Biochemist: This site on a SnoaL-like domain-containing protein from Hypoxylaceae mixes aromatic and methionine side chains with charged ones. How does a helical minibinder cover the greasy parts without stranding the charges?

The target sequence is MSSTDDLRSTMESTLLALLDTQAISPSNRDASRIVALMTPECKWFIKPDSFIAKYPFIKSPRTVADEEMHLAREIAALEESRVKILDSVVDAPARKASARVEHWTKYTNSERSTMEICWYFDFTDDGKKVSRVVEFIDTAVSSKVLEDMAKAGYKMKEEAEAAGK

The 76-residue starting binder is SERLARLLDEAKEIAKKLDSADSFSDVDTAHEAWGLYFDLMAELKKNKDSPEEVRSAIEDAADLVLTKMLQAFENN

The predicted pose of the binder on its target:
Amino acid sequence: MSSTDDLRSTMESTLLALLDTQAISPSNRDASRIVALMTPECKWFIKPDSFIAKYPFIKSPRTVADEEMHLAREIAALEESRVKILDSVVDAPARKASARVEHWTKYTNSERSTMEICWYFDFTDDGKKVSRVVEFIDTAVSSKVLEDMAKAGYKMKEEAEAAGK
Amino acid sequence: SERLARLLDEAKEIAKKLDSADSFSDVDTAHEAWGLYFDLMAELKKNKDSPEEVRSAIEDAADLVLTKMLQAFENN
């Protein structure tokens, strides 16, 4: 009974620490922090599958090394990144948790965006690490961001060519 | 800087790979291109006060990489 409450509390701490790696602050820009929170064989999924079928370059699943490298590159390009847990459920006996999280991001040279991401985690028996991560993203917002990036690049090239270079 | 010169060269090289890759190898190359895009955006941030020639070179490289990785899967 009390050990189940201790496990739930440990799982909550691990979940919060992992979600904190997705935000940035002056003291919090180190992508390697996810390595201590993940098992070596952990897989990080980006969902839904239909989005990955349309944009396979996003790559799902990712290994620990893949995700650390990608997160480091992303953090370097971020001007602002905040997370806010809107809802969460922890099932300690099952070693599973989920969270609906609001993400606010601003990348260099782009508009701010806000999206809700549903996160799902499988934990080790002691609850101190995750063995599986799922980010179920907002495809409407994510698709618009990718499409707006492409339109901006195409537009700049058209203007350069029209100027007679 | 040496880092900027390296990133601009990497952008040209990965764009060539995406132009010549078959669809299976496109995924891994395009994922690396996606990461390089963020590296270029981070470099642009560092160069906000640099001459326009420098900022434009970074932007052009980022546009090249983004365009090629999206084009590789246009018909998926």

Structural biologist: It presents its second and third helices to that surface. Every structure and binding effect here is computed from a predicted complex, not measured. Each mutant is compared with the parent, the best design so far.

Biochemist: Rate G35->D with D63->A: helps, hurts or neutral? In the second helix, G35 only grazes target R73; in the third, D63 rests against target G153.

Structural biologist: Helps, by prediction, so this becomes the parent. D35 forms a salt bridge with R73, while A63 hardly reaches G153. Pairing the arginine plausibly contributes, but the substitutions aren't separated.

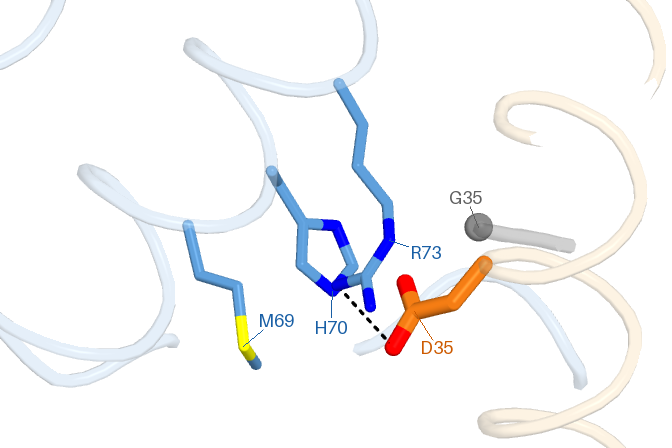
G35->D near target M69, H70 and R73, with the old side chain gray, the new one orange and target residues blue. These views use one predicted model apiece and draw its polar contacts as dashes; the text counts only contacts that most of the models share.

Biochemist: With A30->Y and Y37->G, does the binder become less sticky? Both sit in the second helix, A30 against target F57 and Y37 against target M149.

Structural biologist: Yes, less sticky in the model. Y30 still meets F57, but G37 has no lasting contact. Uncovering the methionine or crowding F57 could each be responsible.

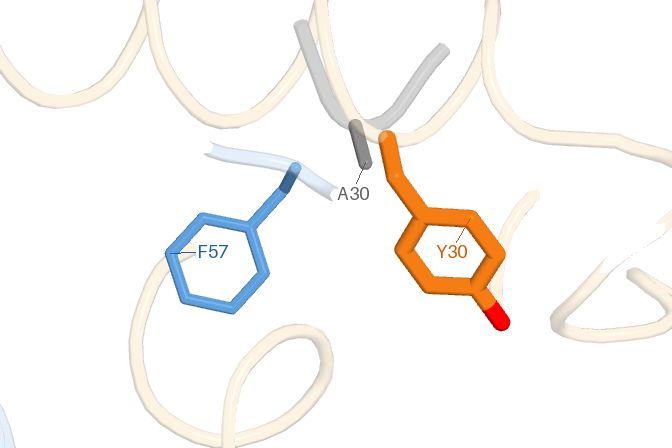
A30->Y beside target F57.

Biochemist: Weaker or stronger with A30->V and L70->I? A30 touches target F57, and L70, in the third helix, nestles among target Y55, F57, L146 and A150.

Structural biologist: Predicted to be much weaker, with no reliable placement of the binder. Both new side chains branch at the beta carbon, which may fit these helical positions poorly, but neither can be singled out.

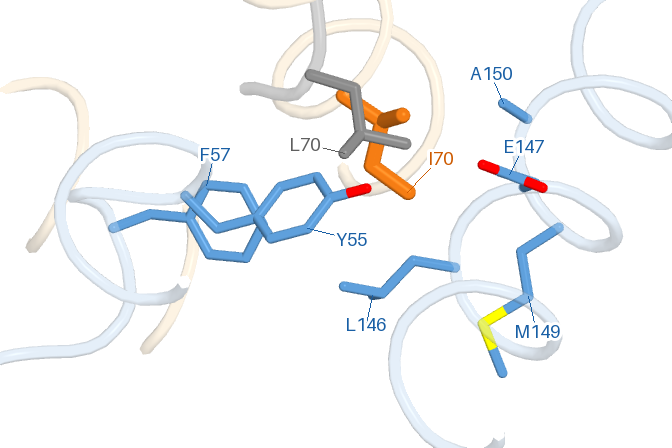
L70->I among target Y55, F57, L146, M149 and A150.

Biochemist: How do you rate H31->F with M69->V? Binder H31 hydrogen-bonds to the backbone of target P56 and touches F57 and K59; binder M69 leans on target F57.

Structural biologist: The pair is predicted to help, and both carry forward. F31 lies against target I58, K59, R62, D66 and H70, while V69 keeps F57. Binder D28 also gains a salt bridge with K59. The ring's broad coverage may outweigh the lost hydrogen bond, though V69 could contribute too.

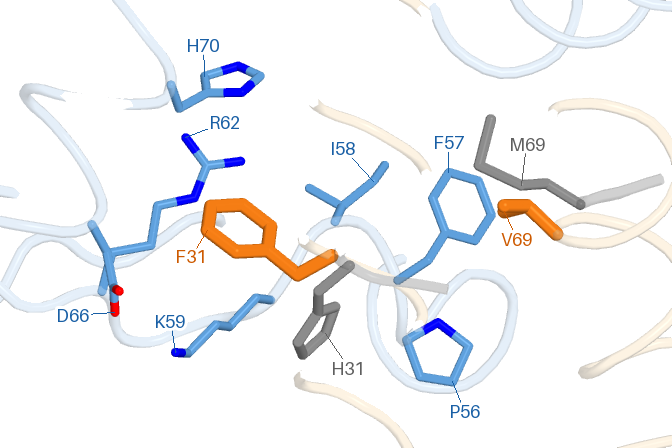
H31->F and M69->V with target F57, I58, K59, R62, D66 and H70.

Biochemist: Does A42->L make the binder less sticky? That second-helix alanine faces target A76 and A77.

Structural biologist: Yes, far less sticky by prediction. L42 reaches only A76. Binder L44 loses target T108 and N109, and binder K45 loses its hydrogen bond to the backbone of target L78. The extra bulk probably props this end of the helix away.

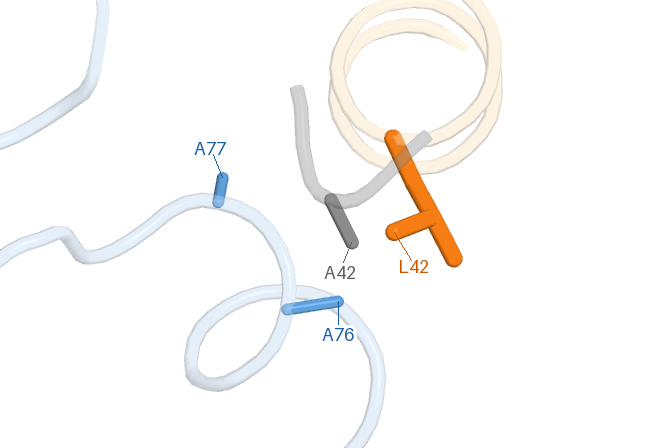
A42->L opposite target A76 and A77.

Biochemist: Weaker or stronger with Y37->E, replacing the ring against target M149?

Structural biologist: Much weaker, the model says, and it cannot settle on a bound arrangement. A carboxylate is presumably a poor partner for methionine, whose nonpolar, sulfur-containing side chain suits an aromatic ring.

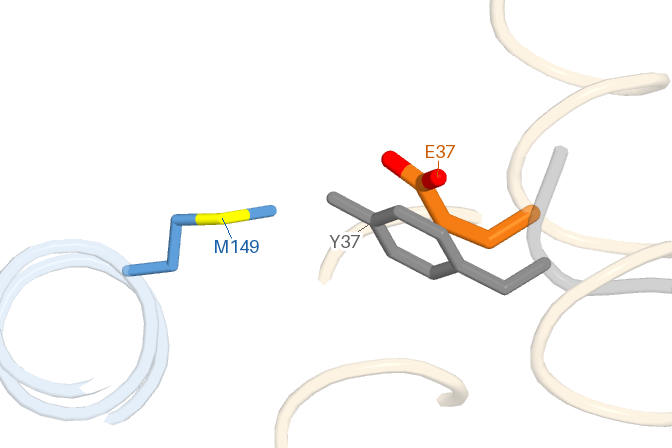
Y37->E beside target M149.

Biochemist: Rate A30->G, which removes the methyl touching target F57.

Structural biologist: It helps in the prediction, and this is the new parent. G30 only brushes F57, while binder W34 gains contact with target I58. Glycine usually costs helix stability, so I infer that the extra room lets the surrounding side chains settle better.

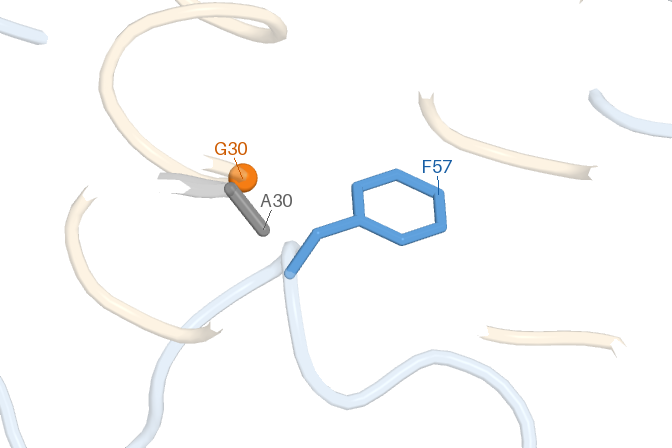
A30->G beside target F57.

Biochemist: Is the binder less sticky with A42->M, where alanine meets target A76 and A77?

Structural biologist: Yes, it is expected to be less sticky. M42 keeps A76 and loses A77, as leucine does. Even a flexible chain seems too large for this close approach.

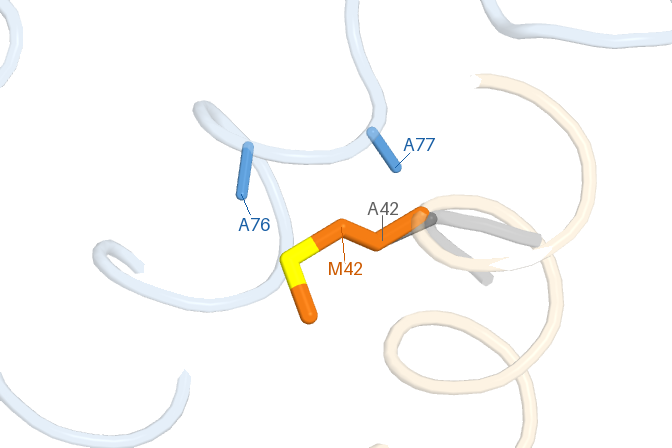
A42->M opposite target A76 and A77.

Biochemist: Weaker or stronger with A42->W and E59->S? A42 has those same alanine neighbours, and binder E59, in the third helix, touches target M156.

Structural biologist: Weaker, as modelled. S59 retains M156, while W42 misses A77. That fits crowding at position 42, although the serine's share is unknown.

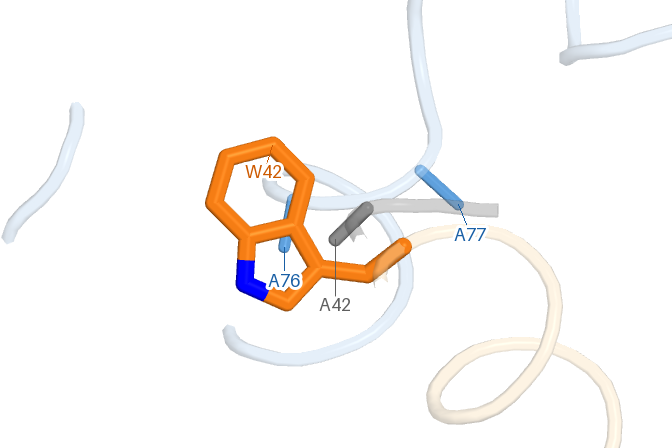
A42->W opposite target A76 and A77.

Biochemist: How does D28->N rate? That second-helix aspartate makes the salt bridge with target K59.

Structural biologist: About neutral by prediction, so the parent keeps D28. N28 hydrogen-bonds to the same lysine, suggesting that a polar partner suffices without a full charge.

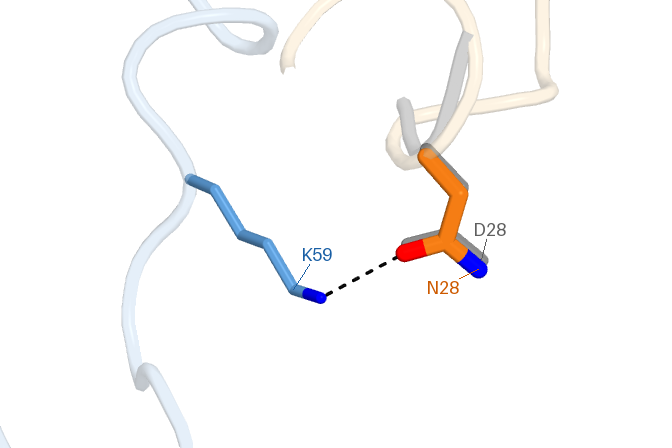
D28->N beside target K59.

Biochemist: Does the binder become less sticky with V27->A and L44->F? Toward opposite ends of the second helix, V27 touches target P56 and K59, and L44 touches target T108 and N109.

Structural biologist: Yes, the prediction is less sticky. A27 keeps P56 but loses K59, and F44 has the same partners as leucine. Reduced coverage at position 27 could explain it, but so could an awkward ring at 44.

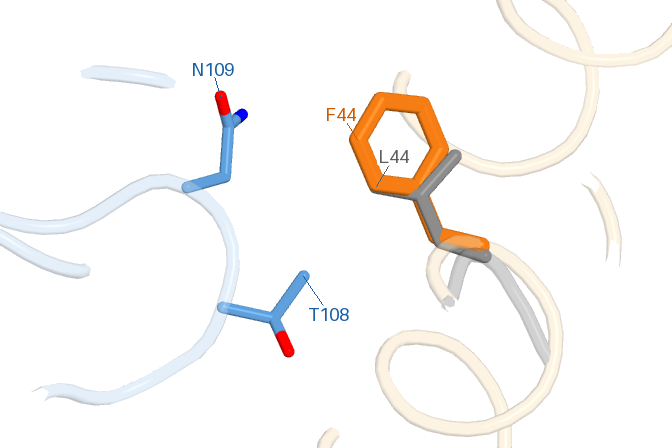
L44->F beside target T108 and N109.

Biochemist: Weaker or stronger with F73->Y? That third-helix ring lies against target P56 and F57.

Structural biologist: Neither; predicted binding is about the same, and F73 stays. Y73 keeps both partners, so the ring probably does the work, with little effect from the hydroxyl.

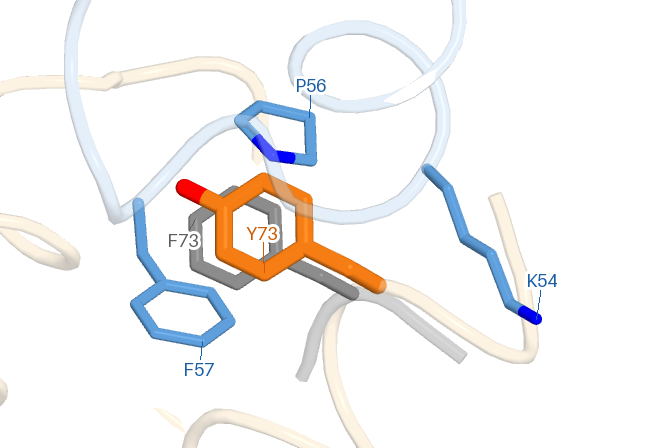
F73->Y near target K54, P56 and F57.

Biochemist: Rate D35->Y. In the current parent, D35 hydrogen-bonds to target H70 and lies against both H70 and R73.

Structural biologist: It is predicted to hurt. Y35 touches target M69 and R73 but gives up H70, which hydrogen-bonds to binder W34 instead. A small carboxylate seems to suit this histidine and arginine better than a bulky ring.

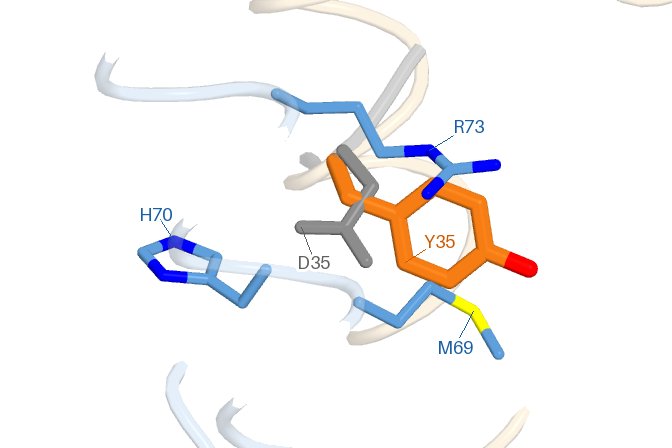
D35->Y near target M69, H70 and R73.

Biochemist: Is it less sticky with D35->I and D39->L? D35 engages target H70 and R73, and D39, a helical turn along, forms a salt bridge with R73.

Structural biologist: Yes, far less sticky in the calculation, with no dependable docked structure. Replacing both acids with hydrocarbon likely leaves the arginine's charge uncompensated, though I can't divide the loss between them.

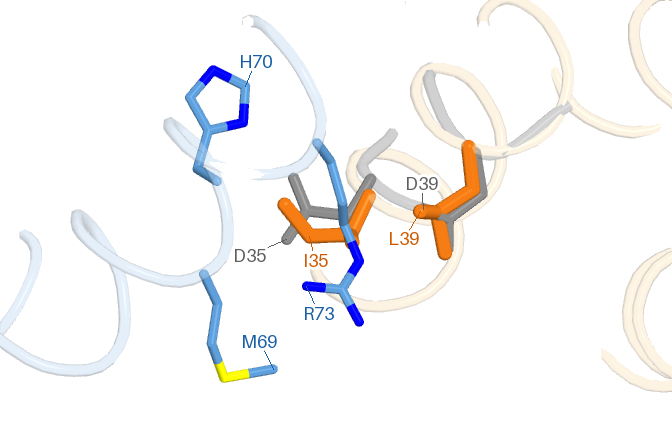
D35->I and D39->L laid onto the parent's pose, with target M69, H70 and R73.

Biochemist: Weaker or stronger with V27->K, where valine touches target P56 and K59?

Structural biologist: Weaker, by prediction. K27 retains P56 but loses K59, as alanine does, and binder A63 slips off target G153. Neighbouring lysines may repel, and a compact nonpolar group probably covers this spot better.

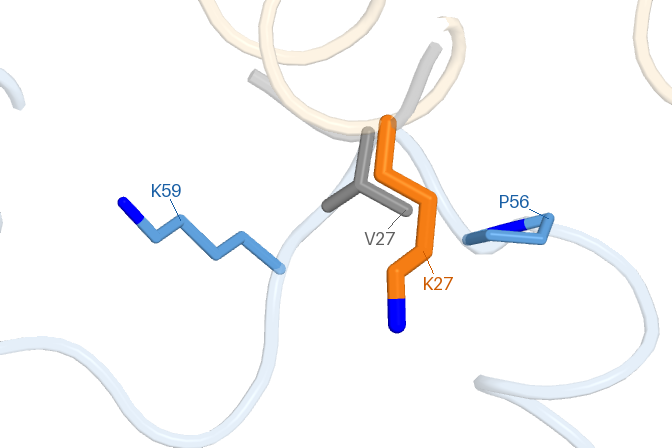
V27->K near target P56 and K59.

Biochemist: Rate G30->P with D35->I. G30 skims target F57, while D35 holds its hydrogen bond to target H70 and touches R73.

Structural biologist: The pair hurts in the model. P30 presses against F57, and I35 meets target M69, H70 and R73 without that hydrogen bond. Binder F31 and F38 both lose H70. Proline may distort the helix and isoleucine removes a polar partner, so either could matter.

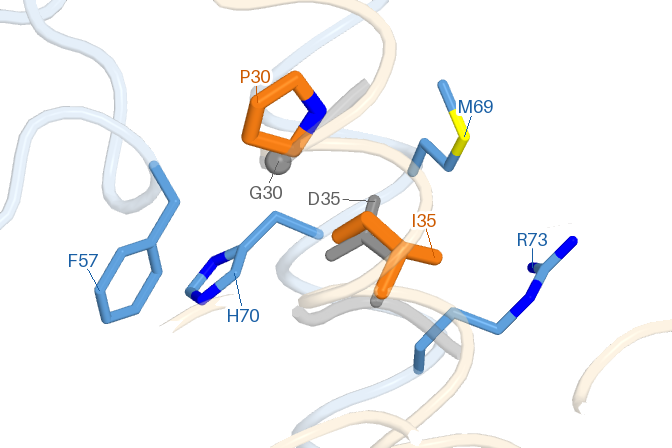
G30->P and D35->I with target F57, M69, H70 and R73.

Biochemist: Does the binder become less sticky with E59->I and V69->F? In its third helix, E59 touches target M156 and V69 touches target F57.

Structural biologist: Yes, predicted stickiness falls sharply. I59 meets target M156 and K157, and F69 keeps F57, but binder W34 loses target L146 and binder L44 loses target N109. The binder may be shifting, though these contacts don't clearly explain so large a drop.

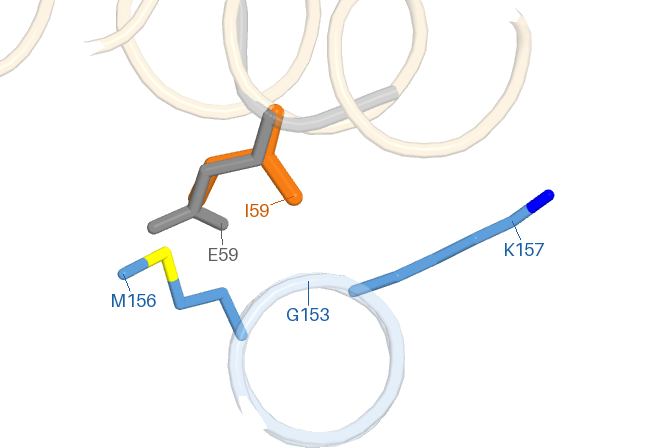
E59->I near target G153, M156 and K157, with the old binder laid onto the new pose.

Biochemist: Which design comes out best overall?

Structural biologist: The parent carrying A30->G, H31->F, G35->D, D63->A and M69->V. Its interface is confidently modelled, and its predicted binding is far better than the starting binder's.

Its sequence is SERLARLLDEAKEIAKKLDSADSFSDVDTGFEAWDLYFDLMAELKKNKDSPEEVRSAIEDAAALVLTKVLQAFENN

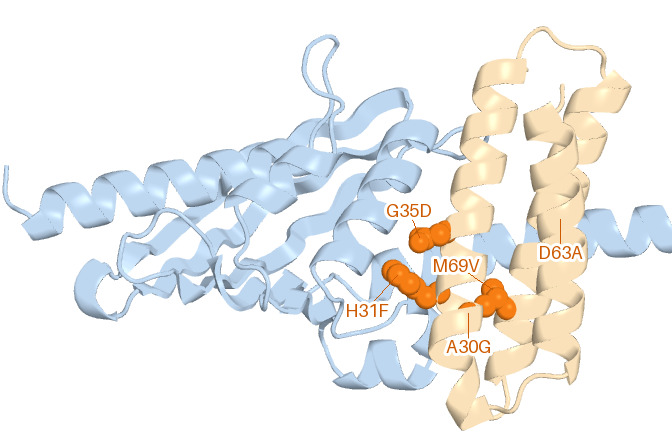
The whole final complex, with the target pale blue, the binder pale orange and side chains that differ from the start as orange spheres.

Biochemist: So what does this target want from a binder?

Structural biologist: The predictions favor a largely aromatic face. Binder W34 covers target F57, I58, L146 and M149, with Y37 also on M149; F31 spans target I58 to H70; and F38 reaches from target H70 to A77 and Y107. Binder V69, L70 and F73 gather around target F57, and tyrosine serves about equally at 73. W34 and F38 are never varied, so their importance is inferred from contacts, and F31 and V69 are only seen to help together.

Among the polar positions, the model favors binder acids at 35 and 39 facing target H70 and R73, and aspartate or asparagine at 28 for target K59. Where the proteins approach closely, it prefers small binder residues, glycine at 30 and alanine at 42, with compact, nonpolar valine at 27. It disfavors bulk at 42, glutamate at 37, lysine at 27, and trading the acids near target R73 for hydrophobic side chains.